Edits to a minibinder against an L,D-transpeptidase domain protein

The target was an L,D-transpeptidase (L,D-TPase) catalytic domain-containing protein from Chloroflexota, and the sequence used may represent just one of its domains.

Target sequence: MPTDTATATDTPWPTNTPKPYSAEQQKIPQTSSDLSGHWIDVNLSEQRLYAYDGATLVSSFLVSTGTSAHPTVTGTYAVYVKYVYTDMRGPGYYLPDVPYTMYFYQGYGIHGTYWHDNFGTPMSHGCVNMRTSEAEWVFNFSKVGTPVIVHY

Starting minibinder, 93 residues: SDLEAILASLAALRRRAPSFTDADLERFERFQDRQGFPRREGQYPEEDSPSEAFRFALDAFERAARDLAAAGNEARLRRRREEHAGLLEELQR

Co-folded model of the target and the binder:
Amino acid sequence: MPTDTATATDTPWPTNTPKPYSAEQQKIPQTSSDLSGHWIDVNLSEQRLYAYDGATLVSSFLVSTGTSAHPTVTGTYAVYVKYVYTDMRGPGYYLPDVPYTMYFYQGYGIHGTYWHDNFGTPMSHGCVNMRTSEAEWVFNFSKVGTPVIVHY
Amino acid sequence: SDLEAILASLAALRRRAPSFTDADLERFERFQDRQGFPRREGQYPEEDSPSEAFRFALDAFERAARDLAAAGNEARLRRRREEHAGLLEELQR
């Protein structure tokens, strides 16, 4: 019997605590060879992010990744936490209220950008900078566990 | 508006920036930690003076507030208004 559990209040902001990754979704963050669902490819050479569903390219976006001094790390990762807004500060940068942030490894993330629009040029301290509307799209496309593959 | 109040607080804070010391910067960083602002090194590039580091942060606060206002995020904008007013009060001693 389905319980009529009321939908949680419709807040404008998801909680900063990520939802537990479902058992089905947990299968997706295996190695790069298991990319049967939604996944993200970041091509540092092209400065482009590609959103895939299996082998099907769903969309792509021009991005701005880490400079040579602060490179975006290559490898196979997965989104481990998402924030509608988060603050970012560190040596040489101070970025409050960064929108649509998807962290995939340590402090490296994919996120919206309100402080520049020079996409196609490496400019960050390692994160993948996107136009905010496009970051929102990727935010809604991805889940905790979504593979993120970063390469040249 | 909340944006106008934030801009007024930031203007007042900017007037403090020329006299900002290492101790002032530490108080500022501690205030940010209490607000839940994620802490990394809490440091700015080593060539930046405390004044320059503080100005950099204030410029970032303004850009973020304008982005929140343009997005219509009134709840978060109000929270930032309160935080910046609190920072001004913290640093007026």

The site spanned strands and loops of the target. Its tyrosines Y85, Y93, Y94 and Y114, together with P96, offered rings to pack against, while D87, D97 and R89 supplied charges. The starting binder met this surface with helices 2, 3 and 4 and the long loop between helices 2 and 3.

All structures and binding effects described here came from computer prediction, and none was measured in a laboratory. Each step edited the baseline, meaning the best design so far, and was compared with it. Edits always name binder residues.

Step 1. Y44T/A60F was predicted to weaken binding greatly. The binder's loop residue Y44 had only grazed target G92, while A60 on helix 3 lay lightly against target Y94, P96 and Y114. The variant could not be placed reliably, so its contacts were unknown. A phenylalanine may have crowded the space around the alanine's methyl group, but the effects of the two edits could not be separated. The start remained the baseline.

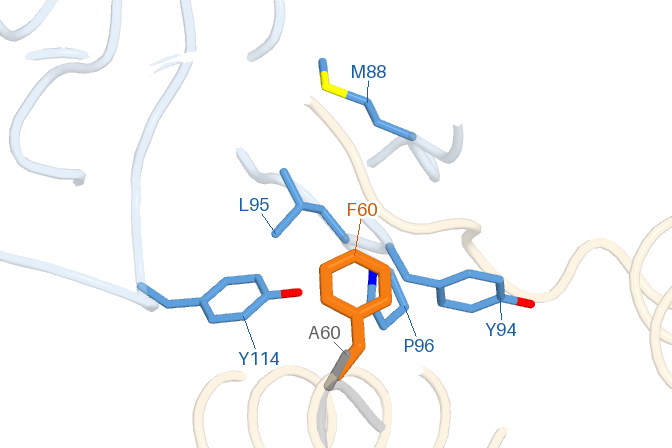
A60F is laid onto the earlier pose, with the old side chain in gray, the new one in orange, and target M88, Y94, L95, P96 and Y114 in blue. Dashes in these pictures mark polar contacts in a single prediction; the description keeps to bonds found in a majority of the models.

Step 2. A57N was predicted to be neutral. On helix 3, A57 had rested against target Y94. The asparagine instead hydrogen-bonded to the target backbone at G92 and Y94 and leaned on Y93, while binder Q43 gained contacts with target H111 and C127. A polar group must give up water to bond across an interface, which may explain why these additions brought no net benefit. The edit was not kept.

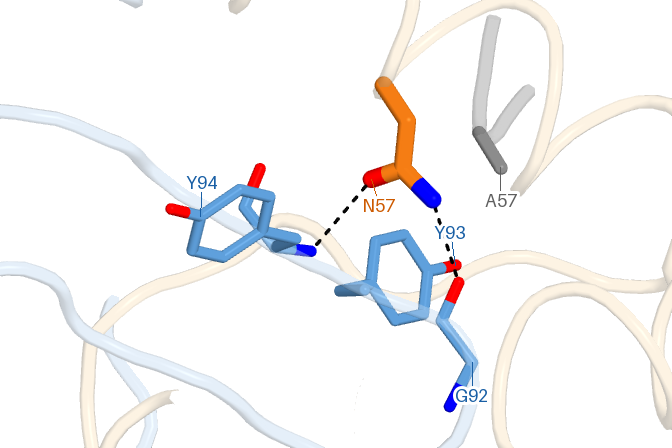
A57N is shown with target G92, Y93 and Y94.

Step 3. With Y44S, predicted affinity fell. Serine kept a hydroxyl but removed the aromatic ring, and no dependable pose emerged. The tyrosine's faint contact with target G92 did little to explain the loss, although the ring may have helped shape the binder's loop. The baseline was unchanged.

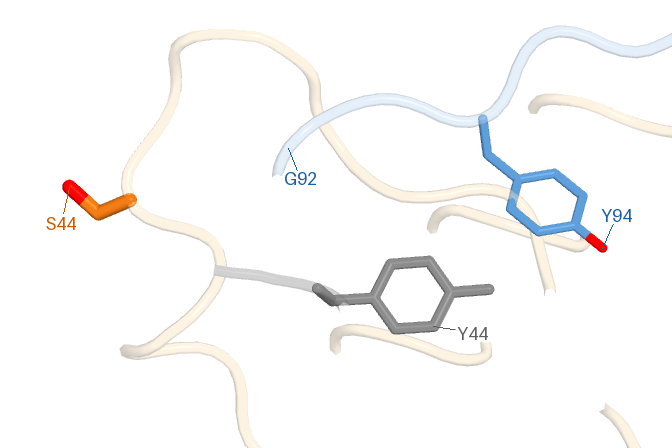
Y44S is laid onto the earlier pose beside target G92 and Y94.

Step 4. F37I/F61S was much less likely to bind, by the model. Binder F37 in the loop had covered target D87 and P96, and F61 on helix 3 had lain against target Y94 and P96. The variant's position was uncertain. Removing both rings plausibly left too little nonpolar packing around the target's proline, with nothing elsewhere to compensate. This variant was set aside.

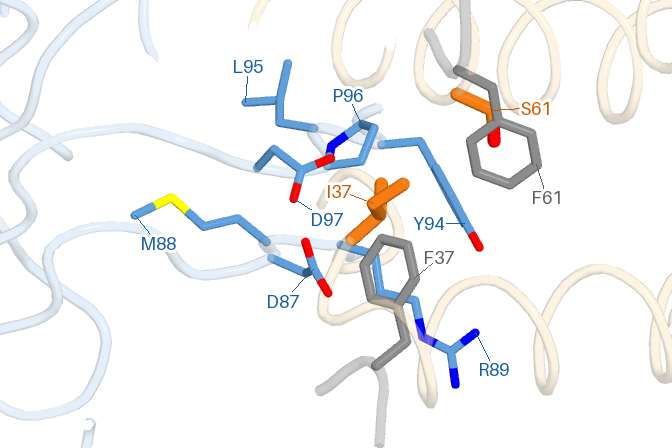
F37I/F61S is overlaid on the earlier pose, with target residues including D87, R89, Y94 and P96.

Step 5. F56N was predicted to diminish binding sharply. F56 on binder helix 3 had packed against target Y93, and the asparagine variant had no trustworthy placement. A small polar amide is a poor substitute for a flat hydrophobic ring, so lost aromatic packing was a likely cause. The baseline kept F56.

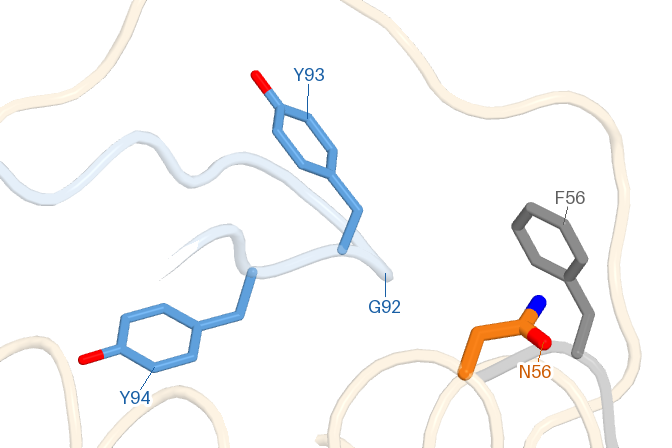
F56N appears next to target G92, Y93 and Y94.

Step 6. A60S/D67R was predicted to be strongly deleterious. Both positions lay on helix 3, where A60 skimmed target Y94, P96 and Y114, and D67 met target Y114. The model could not settle on a complex. A hydroxyl in largely nonpolar surroundings might have been costly, as might a longer side chain of reversed charge, but neither was tested alone. Both were dropped.

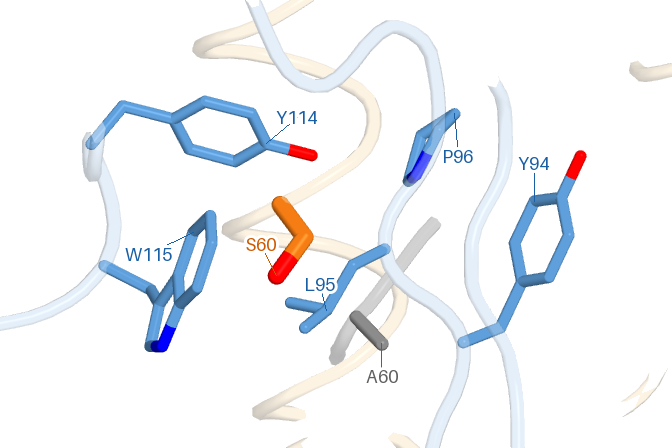
A60S is shown among target Y94, L95, P96, Y114 and W115.

Step 7. E47F/F61S was predicted to strengthen binding greatly. In the binder's loop, E47 had made no lasting contact, whereas F47 packed against target G92 and Y93. Glycine leaves its backbone exposed, so with a neighbouring tyrosine it can make a good seat for a ring. On helix 3, S61 only brushed target Y94 and P96, where F61 had packed. The pose shifted, and binder R80 and E83 gained hydrogen bonds to target Y94. The new ring may have anchored the loop while the smaller serine allowed the shift. The pair was carried forward as the new baseline.

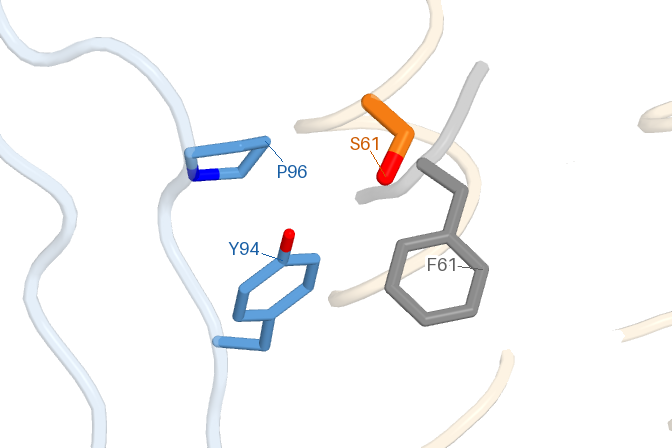
F61S is drawn with target Y94 and P96.

Step 8. With F37I, predicted affinity rose. Binder F37 had by now come to rest on target Y94, with a backbone hydrogen bond to target R89. Isoleucine preserved both interactions and also packed against target D87 and R89 as the pose moved again, so its branched shape may have fitted better. This became the baseline. It differed from the poorly rated variant of step 4 only by E47F, which pointed to F47 as important in this combination.

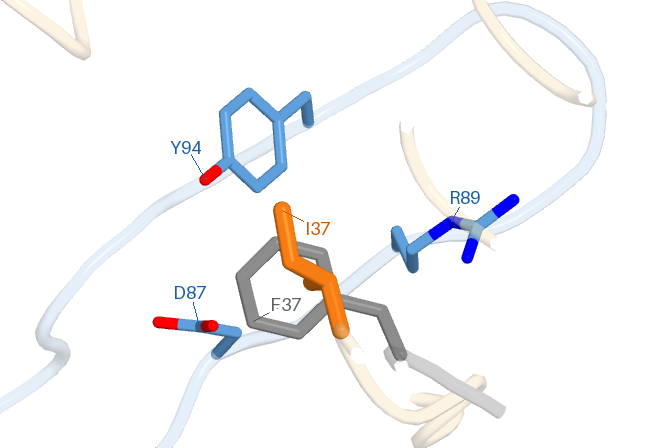
F37I is shown with target D87, R89 and Y94, the old binder laid onto the new pose.

Step 9. A53M was predicted to weaken binding substantially. A53 on helix 3 had scarcely reached target G92. Methionine extended onto target G92 and Y93, but binder F47 lost its contacts with those same residues. The longer side chain appeared to compete for a patch that was already well occupied, and alanine was retained.

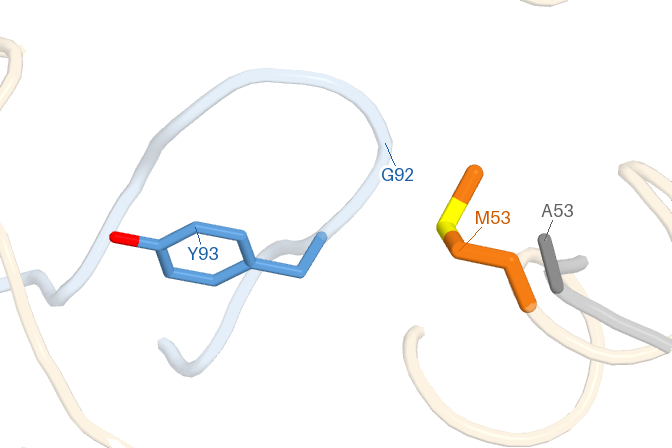
A53M appears beside target G92 and Y93.

Step 10. R80E made the design far less likely to bind, by the model. From helix 4, R80 had formed salt bridges with target D87 and D97 and a hydrogen bond with target Y94. Glutamate still touched D97, but it brought a negative charge close to both aspartates. Exchanging attraction for repulsion was the most likely explanation, and R80 stayed.

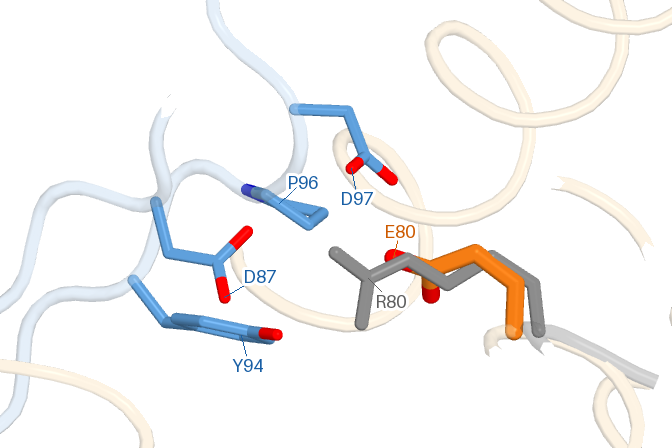
R80E is drawn with target D87, Y94, P96 and D97.

Step 11. With E41Q/L68W, predicted affinity fell steeply. The binder's loop residue E41 had touched target T15, and L68 on helix 3 had fitted against target Y85 and D97. No reliable arrangement was found for the variant. Tryptophan may have been too bulky for the leucine's place, although the loop's lost charge could also have mattered. Neither edit was kept.

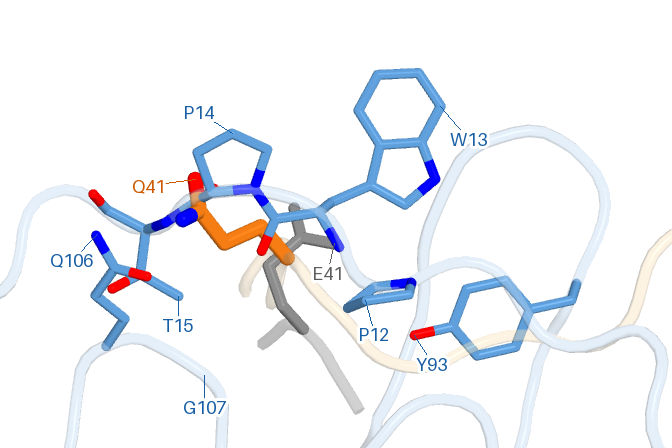
E41Q is laid onto the earlier pose, with target residues including W13, P14, T15 and Y93.

Step 12. Q32Y was predicted to be highly deleterious. Q32 on binder helix 2 had hydrogen-bonded to target R89 while lying against R89 and Y94. With tyrosine, the binding geometry was unresolved. A rigid ring probably could not reproduce the reach and bonding of the slim, flexible amide, and the baseline kept glutamine.

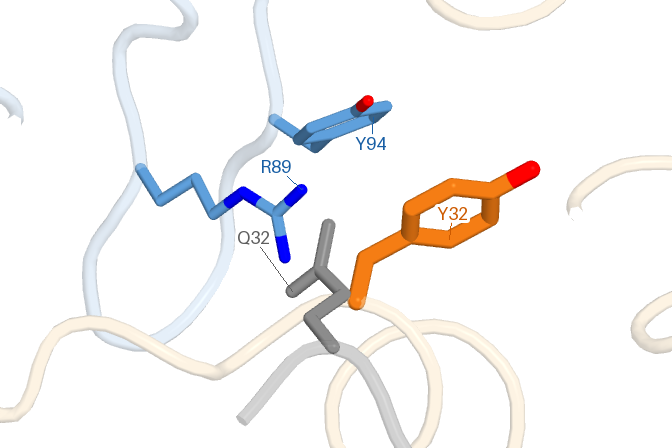
Q32Y is shown with target R89 and Y94.

Step 13. Q32L/E41P was predicted to diminish binding severely. Leucine could not supply the side-chain hydrogen bond from binder Q32 to target R89, and proline would restrict the binder's loop where E41 had met target T15. Without a credible pose, either edit could have been responsible, though the result agreed with step 12 in suggesting a preference for glutamine. The pair was discarded.

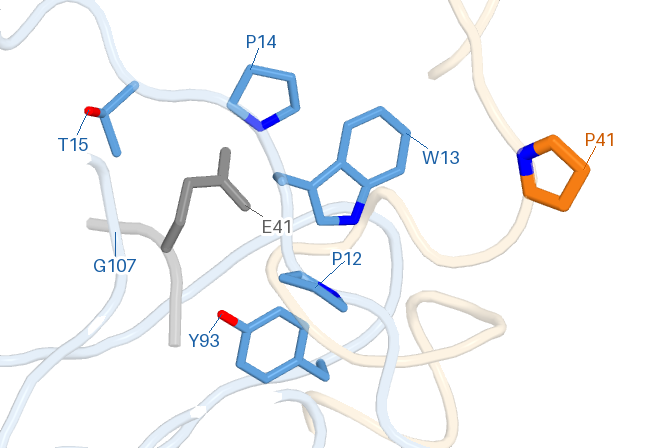
E41P is overlaid on the earlier pose, with target residues including P12, W13, P14 and T15.

Step 14. Y44R/D59A was much less likely to bind, by the model. In this baseline, binder Y44 packed against target Y93 and H125 and made a backbone hydrogen bond to H125, while D59 on helix 3 had no persistent target partner. The variant could not be positioned with confidence. Losing the ring was the more obvious suspect, but an indirect effect of D59A remained possible. The baseline stood.

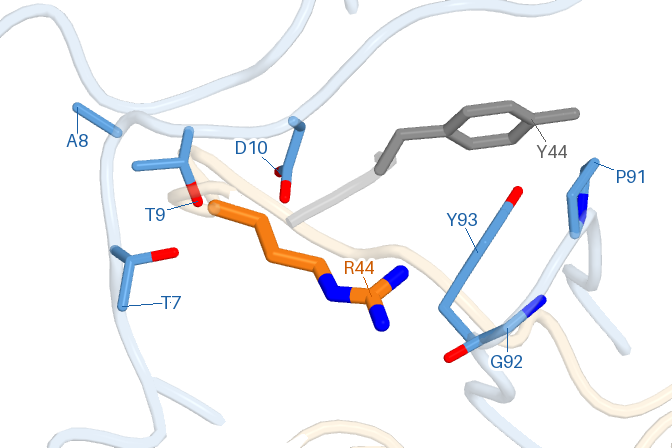
Y44R is laid onto the earlier pose, with target residues including P91, G92 and Y93.

Step 15. L25K/P38K was predicted to boost binding. On helix 2, position 25 only grazed target G92 before and after. In the loop, P38 had packed against target D87, whereas K38 just brushed target R89. These contacts did not explain the gain, which may have come from rearrangement nearby. Binder Y44 gained packing with target R89, binder P45 with target H125, and binder F56 with target Y93. Meanwhile, binder Q43 lost contact with target S124 and N129, and binder F47 with target G92. Both edits entered the baseline, their separate contributions unknown.

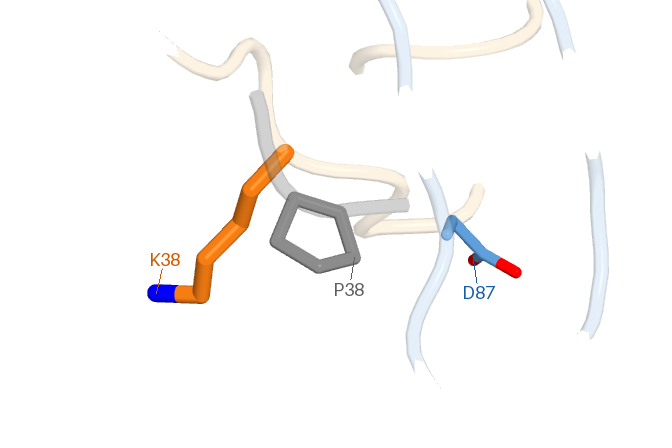
P38K is drawn with target D87.

Step 16. E29V/R63Y was predicted to weaken binding markedly. E29 on helix 2 had made backbone-mediated hydrogen bonds with target R89 and G92. R63 on helix 3 had lain along target Y114 and W115 and bonded to the backbone of W115. The variant gave no convincing pose. Valine lacks a polar side chain and tyrosine lacks arginine's flexible reach, so either could have disrupted these interactions. Neither was retained.

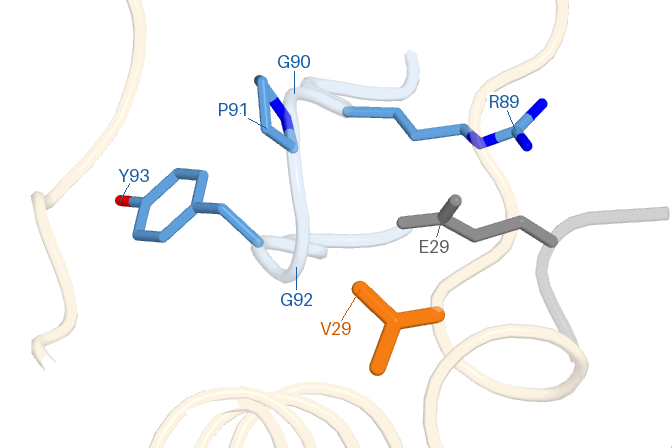
E29V is overlaid on the earlier pose with target R89, G90, P91, G92 and Y93.

Step 17. With Y44K/R76E, predicted affinity fell a long way. Binder Y44 had spread across target R89, G90, P91 and Y93, while R76 on helix 4 had rested on target Y85 and formed a salt bridge with target D97. The new contacts could not be determined. Lysine probably could not replace the broad ring, and glutamate would be expected to repel D97, but their shares of the loss were unclear. The baseline was unchanged.

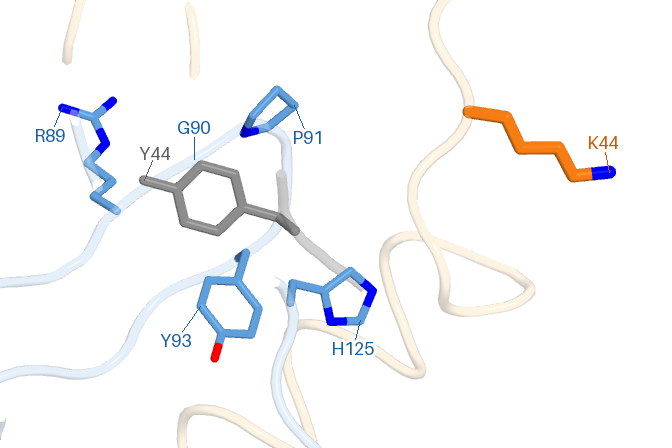
Y44K is laid onto the earlier pose among target R89, G90, P91, Y93 and H125.

Step 18. A60L/R63F was predicted to be strongly deleterious. On helix 3, A60 had sat against target L95, and R63 had engaged target Y114 and W115. The model found no dependable placement. Leucine may have overfilled a tight space, and phenylalanine could not donate arginine's hydrogen bond to the target backbone. Both edits were left out.

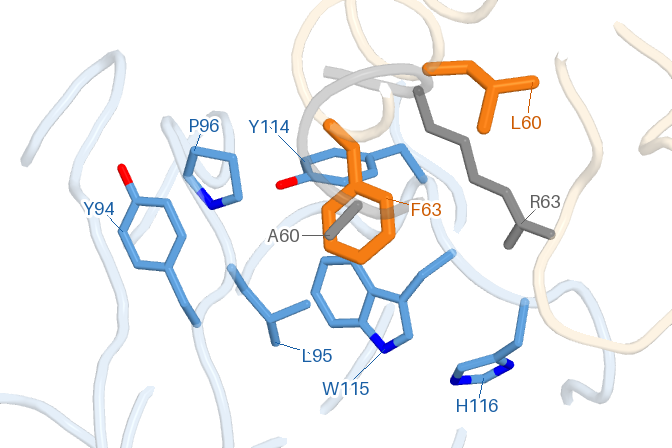
A60L/R63F is shown with target Y94, L95, P96, Y114, W115 and H116.

The best design overall was the baseline from step 15. It carried L25K/F37I/P38K/E47F/F61S, had a confidently modelled interface, and was predicted to be far more likely to bind than the start.

Final sequence: SDLEAILASLAALRRRAPSFTDADKERFERFQDRQGIKRREGQYPEFDSPSEAFRFALDASERAARDLAAAGNEARLRRRREEHAGLLEELQR

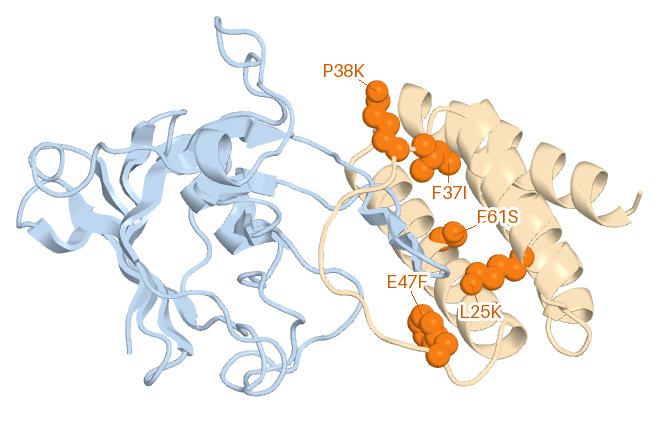
The whole final complex is shown with the target in pale blue, the binder in pale orange, and side chains that differ from the start as orange spheres.

Taken together, the predictions favored aromatic packing around target Y93, supplied by binder Y44, F47 and F56. With F47 and S61 present, they preferred branched I37 to phenylalanine against target D87, R89 and Y94. On helix 3, the favored design kept small A57, A60 and A64 along target Y94 to P96, with R63 reaching target Y114 and W115, and L68 meeting target Y85 and D97. The lysines at binder positions 25 and 38 were supported only as a pair.

The predictions also favored matching the target's charges. Binder R76 and R80 provided positive partners for the acidic patch formed by target D87 and D97. Binder E29, Q32 and D33 provided acidic or amide side chains around target R89, and binder R80 and E83 hydrogen-bonded to target Y94.

The clearest things to avoid, by the model, were a negative charge at binder position 80, a small polar residue at 44 or 56, tyrosine at 32, and a long side chain at 53 that competed with F47. Replacements at binder positions 60, 63, 68 and 76 were also disfavored, though less conclusively, because each came with a second edit.